The target is the archaeal epoxyqueuosine reductase QueH, or possibly one domain of it, with this sequence: MKLILHTCCAACATIAVERLQNTWEIIIYFSNSNLYPKEEFKKRLNDVRKIADIHSIELIVDAYNEQDWLFCMKGLENEPERGERCKKCIEYRLKRTFEVAKEKNFDAFTTTLTTSPHKDANFINTLGKRLEELYGIQFIPLNLKKQDGFRRSLDLSKKFELYRQDYCGCRFSIR

The starting design is a 75-residue minibinder: GRAAEIERMRKEVIAYLIEAQRKQMKKMPDATKADEKDYEEEIKAIINGLPDKLMEKQYKEMKKRMKAEKKAAKQ

Structure prediction before any mutation:
Amino acid sequence: MKLILHTCCAACATIAVERLQNTWEIIIYFSNSNLYPKEEFKKRLNDVRKIADIHSIELIVDAYNEQDWLFCMKGLENEPERGERCKKCIEYRLKRTFEVAKEKNFDAFTTTLTTSPHKDANFINTLGKRLEELYGIQFIPLNLKKQDGFRRSLDLSKKFELYRQDYCGCRFSIR
Amino acid sequence: GRAAEIERMRKEVIAYLIEAQRKQMKKMPDATKADEKDYEEEIKAIINGLPDKLMEKQYKEMKKRMKAEKKAAKQ
């Protein structure tokens, strides 16, 4: 059975693959038009390619279109971190992944966004279940930071010498 | 009945996946006992949360993998 894994960073992808690869045929989908500058997008993508190669997993890369993302964030530029802009950003990325999952007839979808201690896993998983009804693709709720999951992701980042991001990645998080 | 059949399929798939995960973890010297427990709990949560249609599909995929594993072991 095929699962599309929305992937925000390589460290997140590594733990998701470890937990999921025996249950699913995983395809990594890198779709993060929120990332700024384009060099940040390239850094994260390079490490995601590395993880995909290590695990022999297919990687699909969404088109980078920050201008489309900025249009969707219009009116939310001054929102605080983890506020309405960040919620809309998560929705934007999940919707793009659901569209590809439907187009390519995936059985299931999940996301690595729940790995960050700064993101609300309950919000992300609730949103995923709502979008499941709209798109007809099973969303697998996952909380990668539960128990020792975040510690494991840090250990794997060191093991594979992955780029460690010091901000969420969008231009509004830089200040 | 049907519900009992699906529950049996969930138990068989969970047991198969836990064994597969345990074999994978033996190849990871940096993984801890706590990591192993986390992975087993995630397997159970995912499989118990699958709708019946996907559970049946997962069960069929498990049976295919078991047949392939037996064939490879004879070679």
């Amino acid at each position: 059975m095929k699962l599309i894994l929305h992937t925000c960073c390589a460290a997140c992808a590594t733990i998701a693959v470890e937990r999921l690869q025996n249950t699913w045929e995983i395809i990594i989908y890198f779709s993060n038009s929120n990332l700024y500058p384009k060099e940040e997008f390239k850094k994260r993508l390079n490490d995601v390619r590395k993880i995909a190669d290590i695990h022999s997993i297919e990687l699909i890369v969404d088109a980078y279109n920050e201008q489309d993302w900025l249009f969707c964030m219009k009116g939310l530029e001054n929102e605080p971190e983890r506020g309405e802009r960040c919620k809309k950003c998560i929705e934007y990325r999940l919707k793009r992944t659901f569209e590809v999952a439907k187009e390519k007839n995936f059985d299931a979808f999940t996301t690595t966004l729940t790995t960050s201690p700064h993101k609300d896993a309950n919000f992300i998983n609730t949103l995923g279940k709502r979008l499941e009804e709209l798109y007809g693709i099973q969303f697998i709720p996952l909380n990668l930071k539960k128990q020792d999951g975040f510690r494991r992701s840090l250990d794997l980042s060191k093991k594979f010498e992955l780029y460690r991001q010091d901000y969420c990645g969008c231009r509004f998080s830089i200040r | 009945g049907r519900a009992a059949e699906i529950e049996r399929m969930r138990k068989e798939v969970i047991a198969y996946l836990i064994e597969a995960q345990r074999k994978q973890m033996k190849k990871m010297p940096d993984a801890t006992k706590a990591d192993e427990k986390d992975y087993e709990e995630e397997i159970k949560a995912i499989i118990n949360g699958l709708p019946d249609k996907l559970m049946e599909k997962q069960y069929k995929e498990m049976k295919k993998r078991m047949k392939a594993e037996k064939k490879a072991a004879k070679q």

Its first helix lies against target E18, N22 and T23. Acidic residues in the following loop and second helix pair with target R19, R151, R152 and K159. Further along, binder I46 and L50 cover target I140 and W24, while the third helix rests on target M1. Nothing here is measured: every structure and effect comes from a model that predicts structures. Each candidate adds substitutions to the template, the best design so far.

The first candidate carries K57→F and R65→Y. Binder K57 rests on target M1 and forms a salt bridge with D107, while binder R65 hydrogen-bonds to the backbone of target N22. Judged against the template, the predicted hold is far looser. No reliable pose emerges, perhaps because both aromatic rings give up a positive charge suited to these polar partners.

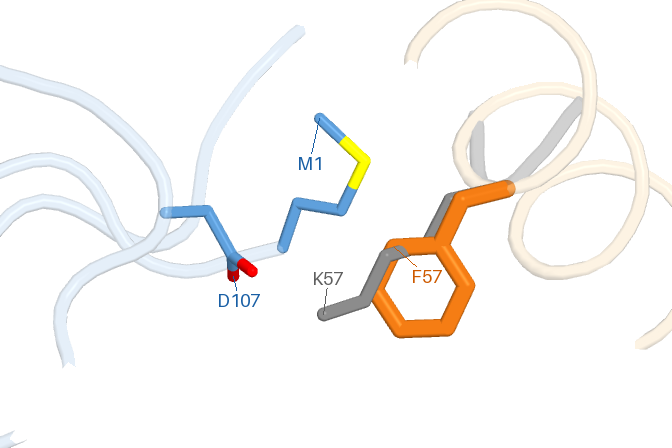
K57→F near target M1 and D107, laid onto the template's pose, with the old side chain gray, the new one orange and target residues blue. In every panel, a dashed line is a polar contact in that particular model; a bond that most other predictions lack is treated as absent in the text.

Next come L17→K and L54→I. Binder L17 touches target N22 and T23, and binder L54 touches target M1 and Q138. With this pair, the binder is predicted to end up binding much worse. The model cannot place it with confidence. Burying a charge or branching a side chain close to the helix backbone could each spoil the fit.

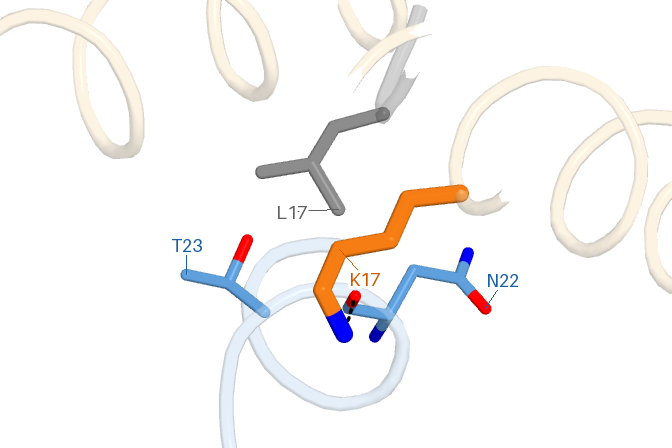
L17→K beside target N22 and T23.

K57→N and Q58→A alter neighbors that both lie on target M1, with K57 also pairing with target D107 and Q58 bonding to the backbone of target T23. Predicted binding moves sharply downward, and the pose is uncertain. Asparagine cannot form the salt bridge, nor alanine the side-chain hydrogen bond, so both may contribute.

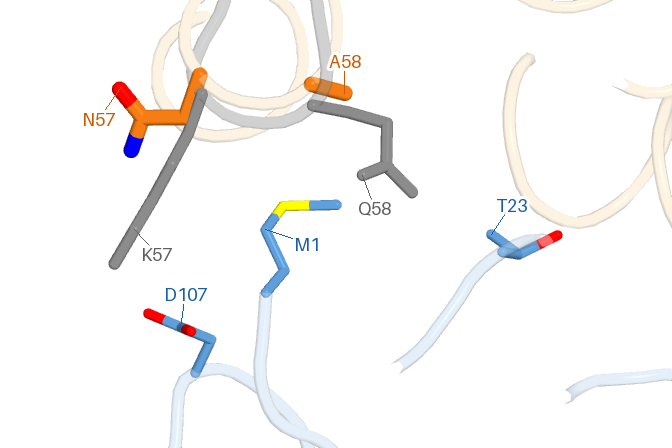
Q58→A and K57→N with target M1, T23 and D107.

Another candidate joins Q58→A, at the same M1 and T23 contact, to D30→N. Binder D30 forms salt bridges with target R152 and K159. Due to these substitutions, the modelled interaction is undermined. N30 only grazes target R152 and D155, and A58 keeps M1 but loses the T23 bond. A pose survives this time, hinting that K57→N contributed to the previous collapse.

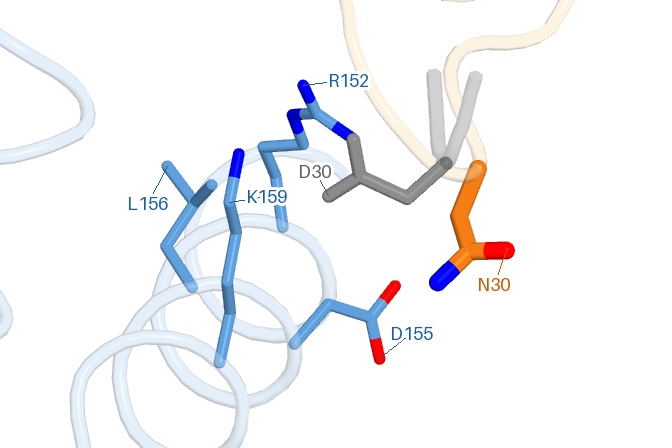
D30→N among target R152, D155 and K159.

Q21→S, L54→R and Q58→V come together. Binder Q21 hydrogen-bonds to target N22 and the E18 backbone, while L54 and Q58 flank target M1. Placed in the template, the trio seems highly unfavorable to predicted binding. Without a dependable pose, the cause is open, though serine and valine lack glutamine's polar reach and arginine charges a packing position.

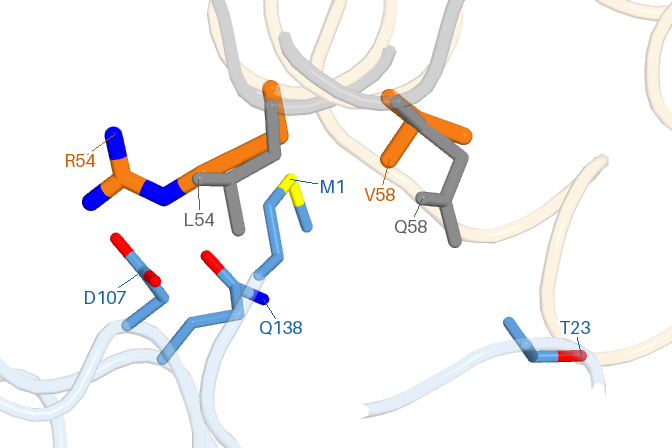
L54→R and Q58→V, laid onto the template's pose, near target M1, T23, D107 and Q138.

Q24→S and E42→D each shorten a side chain. Binder Q24 touches target Q21 and bonds to N22; binder E42 pairs with target R19 and touches L142. Against the target, this candidate is predicted to perform better than the template, and it becomes the new template. S24 keeps the N22 bond, and D42 forms salt bridges with both R19 and target K146. The shorter acid may sit better between these positive charges.

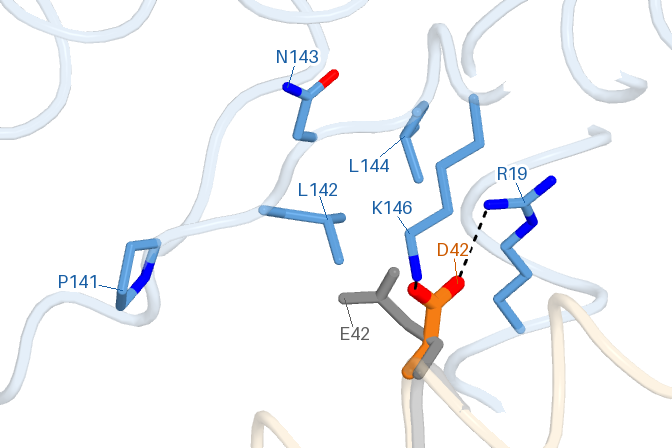
E42→D with target R19, L142 and K146.

Q21→M and D42→E replace the binder glutamine bonded to target E18 and N22 and the aspartate paired with target R19 and K146. The computed hold is far looser than the template's. M21 merely leans on N22, and E42 keeps R19 but loses K146. This fits a preference for aspartate, although the lost glutamine bonds could matter as much.

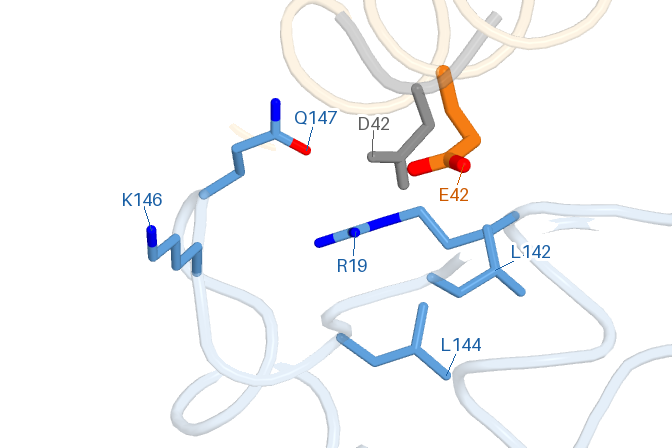
D42→E with target R19, L142 and K146.

A34→M and L50→M introduce methionines where the binder skims target D148 and packs against target W24, respectively. Here the binder is expected to end up binding much worse. No convincing pose is found. M34 might crowd its site, or flexible M50 might cover the tryptophan poorly.

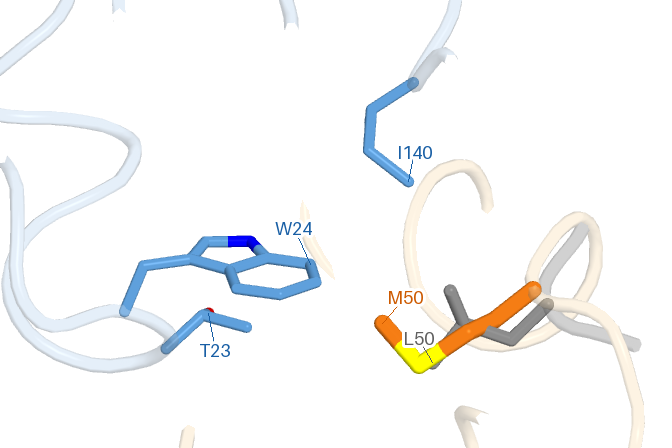
L50→M near target T23, W24 and I140.

A20→Q and P51→Q place glutamines where binder A20 touches target N22 and binder P51 touches target Q138. The predicted direction for binding is upward, and both substitutions enter the template. Q20 hardly meets N22, but Q51 hydrogen-bonds to target E132 and, through its backbone, to Q138. The binder's G49 backbone also bonds to Q138. Position 51 is the likelier source of the gain, since glutamine supplies a polar side chain and the backbone NH that proline lacks.

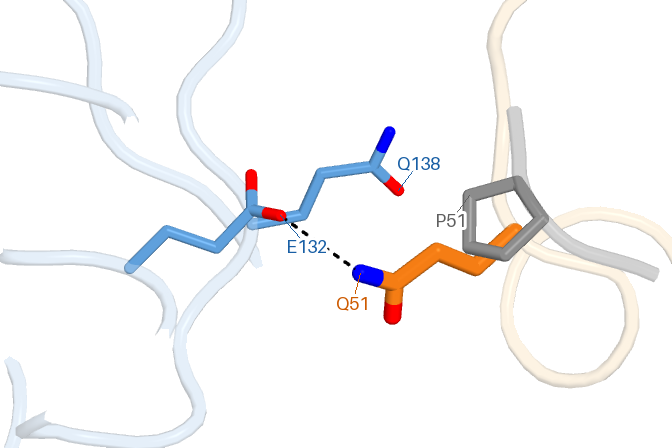
P51→Q with target E132 and Q138.

The following candidate carries M28→A, I46→T and L50→N. Binder M28 touches target E18, I46 covers target W24 and I140, and L50 also covers W24. These substitutions severely undermine the predicted interaction, leaving no trustworthy pose. Smaller, more polar residues at 46 and 50 probably leave the target's hydrophobic patch poorly buried.

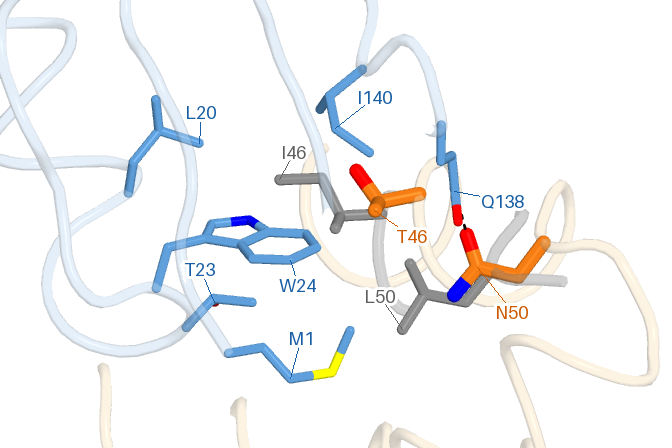
I46→T and L50→N near target W24 and I140.

Q21→R, Q51→P and Q58→M each remove a binder glutamine, bonded respectively to target N22, to E132 and Q138, and to the T23 backbone. In the template, the combination seems strongly unfavorable to modelled binding. R21 pairs with target E18 but approaches the like charge of R152. P51 loses the hydrogen bonds, and M58 spreads over target M1, T23 and W24. The added packing apparently cannot offset the lost polar contacts.

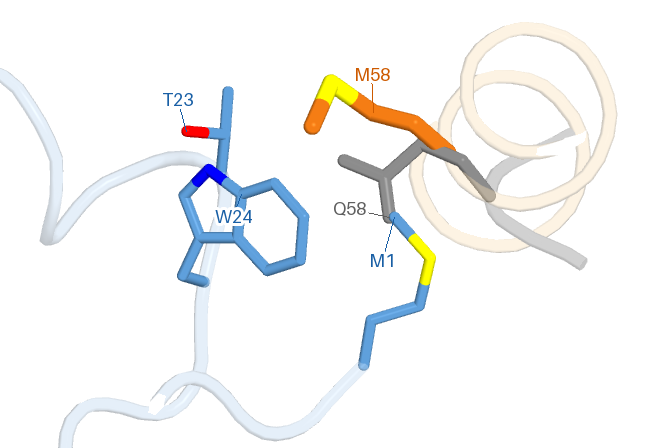
Q58→M with target M1, T23 and W24.

Q20→S, A31→Y and L50→Y change binder residues that respectively brush target N22, brush R152 and pack against W24. This candidate is computed to outperform the template, so all three are carried forward. S20 hydrogen-bonds to N22, Y31 lies against target E18, and Y50 spans W24 and I140. Around them, binder Q21 trades its N22 bond for one to the E18 backbone, S24 releases N22, and M25 takes over E18 packing from M28. A broad ring plausibly covers the hydrophobic patch better than leucine, methionine or asparagine, but the credit cannot be divided.

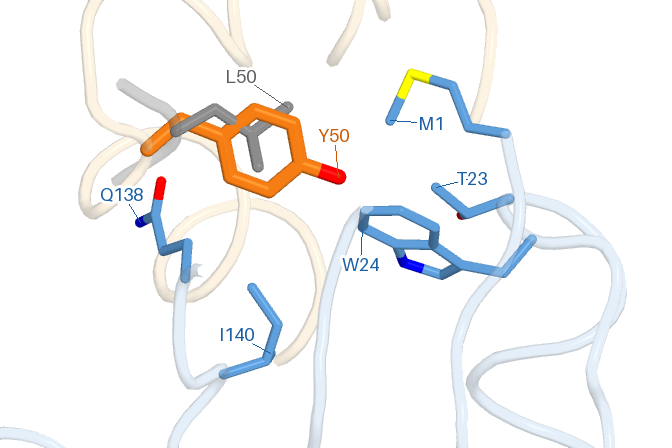
L50→Y with target T23, W24 and I140.

Next are M28→Q, P29→G and K57→R. Binder M28 now just grazes target K159, P29 has no lasting target contact, and K57 engages target M1 and D107. Compared with the template, the predicted hold is much looser. R57 retains the salt bridge, and neither Q28 nor G29 steadily meets the target, so the local contacts explain little. Binder L17, S20 and Q21 lose hydrogen bonds, possibly because glycine loosens the loop after their helix.

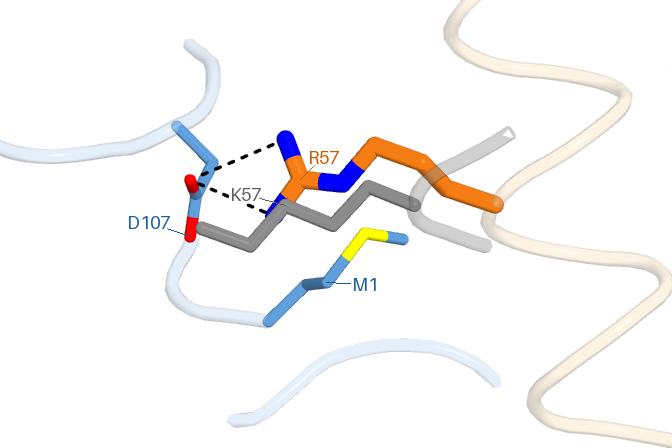
K57→R with target M1 and D107.

S20→R and Q58→M replace the binder serine bonded to target N22 and the glutamine that now only rests on target M1. With these, the binder is predicted to end up binding far worse. R20 still bonds to N22, and M58 again covers target M1, T23 and W24. However, binder L17 and Q21 lose hydrogen bonds, and D30 loses its salt bridge to target R152. Either new side chain may shift how the binder sits.

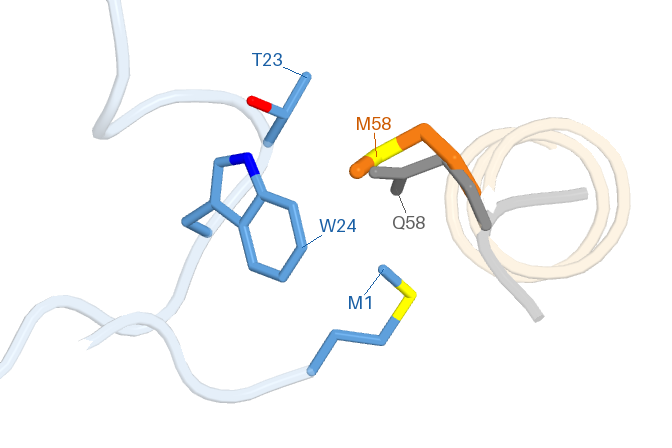
Q58→M against target M1, T23 and W24.

M28→Q is also paired with K64→A. Binder M28 only skims target K159, and K64 makes no regular target contact. Predicted binding shows no clear movement, and the template stays. Q28 skims K159 too, and A64 remains clear of the target. Both positions look peripheral, which points to P29→G or K57→R as the cause of the earlier loss involving M28→Q.

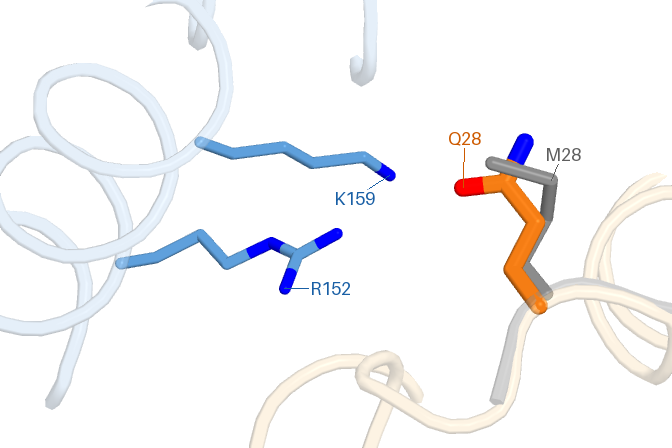
M28→Q near target R152 and K159.

I46→Q and Q51→P alter the binder residue packed on target I140 and the one bonded to target E132 and Q138. Due to this pair, the modelled interaction is badly undermined, and the pose becomes unreliable. Likely reasons are a polar group on a hydrophobic patch and proline's inability to donate hydrogen bonds.

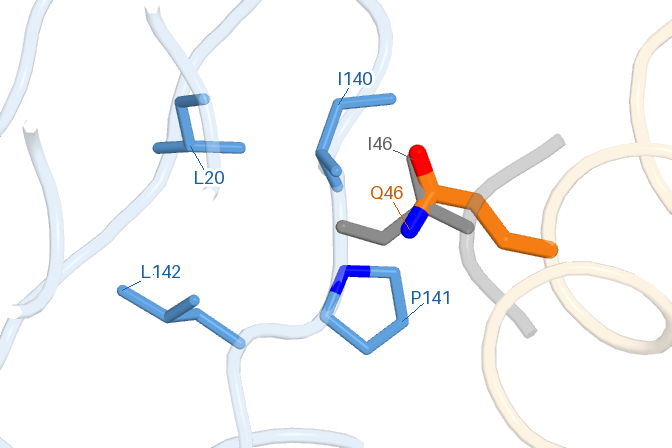
I46→Q near target L20, I140 and L142.

The best design overall is the template carrying A20→S, Q24→S, A31→Y, E42→D, L50→Y and P51→Q. Its interface is modelled with confidence, and it is predicted to bind far better than the starting design.

Its sequence is: GRAAEIERMRKEVIAYLIESQRKSMKKMPDYTKADEKDYEEDIKAIINGYQDKLMEKQYKEMKKRMKAEKKAAKQ

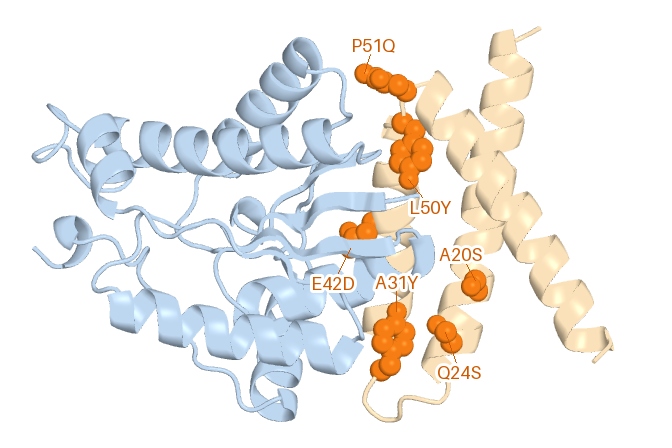
The whole final complex, with the target pale blue, the binder pale orange and the side chains that differ from the start as orange spheres.

The predictions favor a binder that combines hydrophobic cover with well-placed polar groups, although substitutions made in groups leave each position's share uncertain. Target W24 and I140 suit isoleucine at binder position 46 and an aromatic ring at 50. Next door, glutamine at 51 serves target E132 and Q138. The target's basic residues call for acids: binder D30 and D35 around R151, R152 and K159, and D38 and D42 at R19.

Along target E18, N22 and T23, the favored binder residues are L17, a small hydrogen-bonding S20, Q21, Y31 and R65. Around target M1, they are L54, Q58 and K57, whose charge also meets target D107. Binder positions 28 and 64 appear tolerant.

The predictions argue against small or polar replacements at 46, asparagine or methionine at 50, proline at 51, and neutralizing D30 or K57. Every candidate that replaces binder Q21 or Q58 also fares worse, even when it adds packing, so a larger contact patch at one position does not guarantee better predicted binding.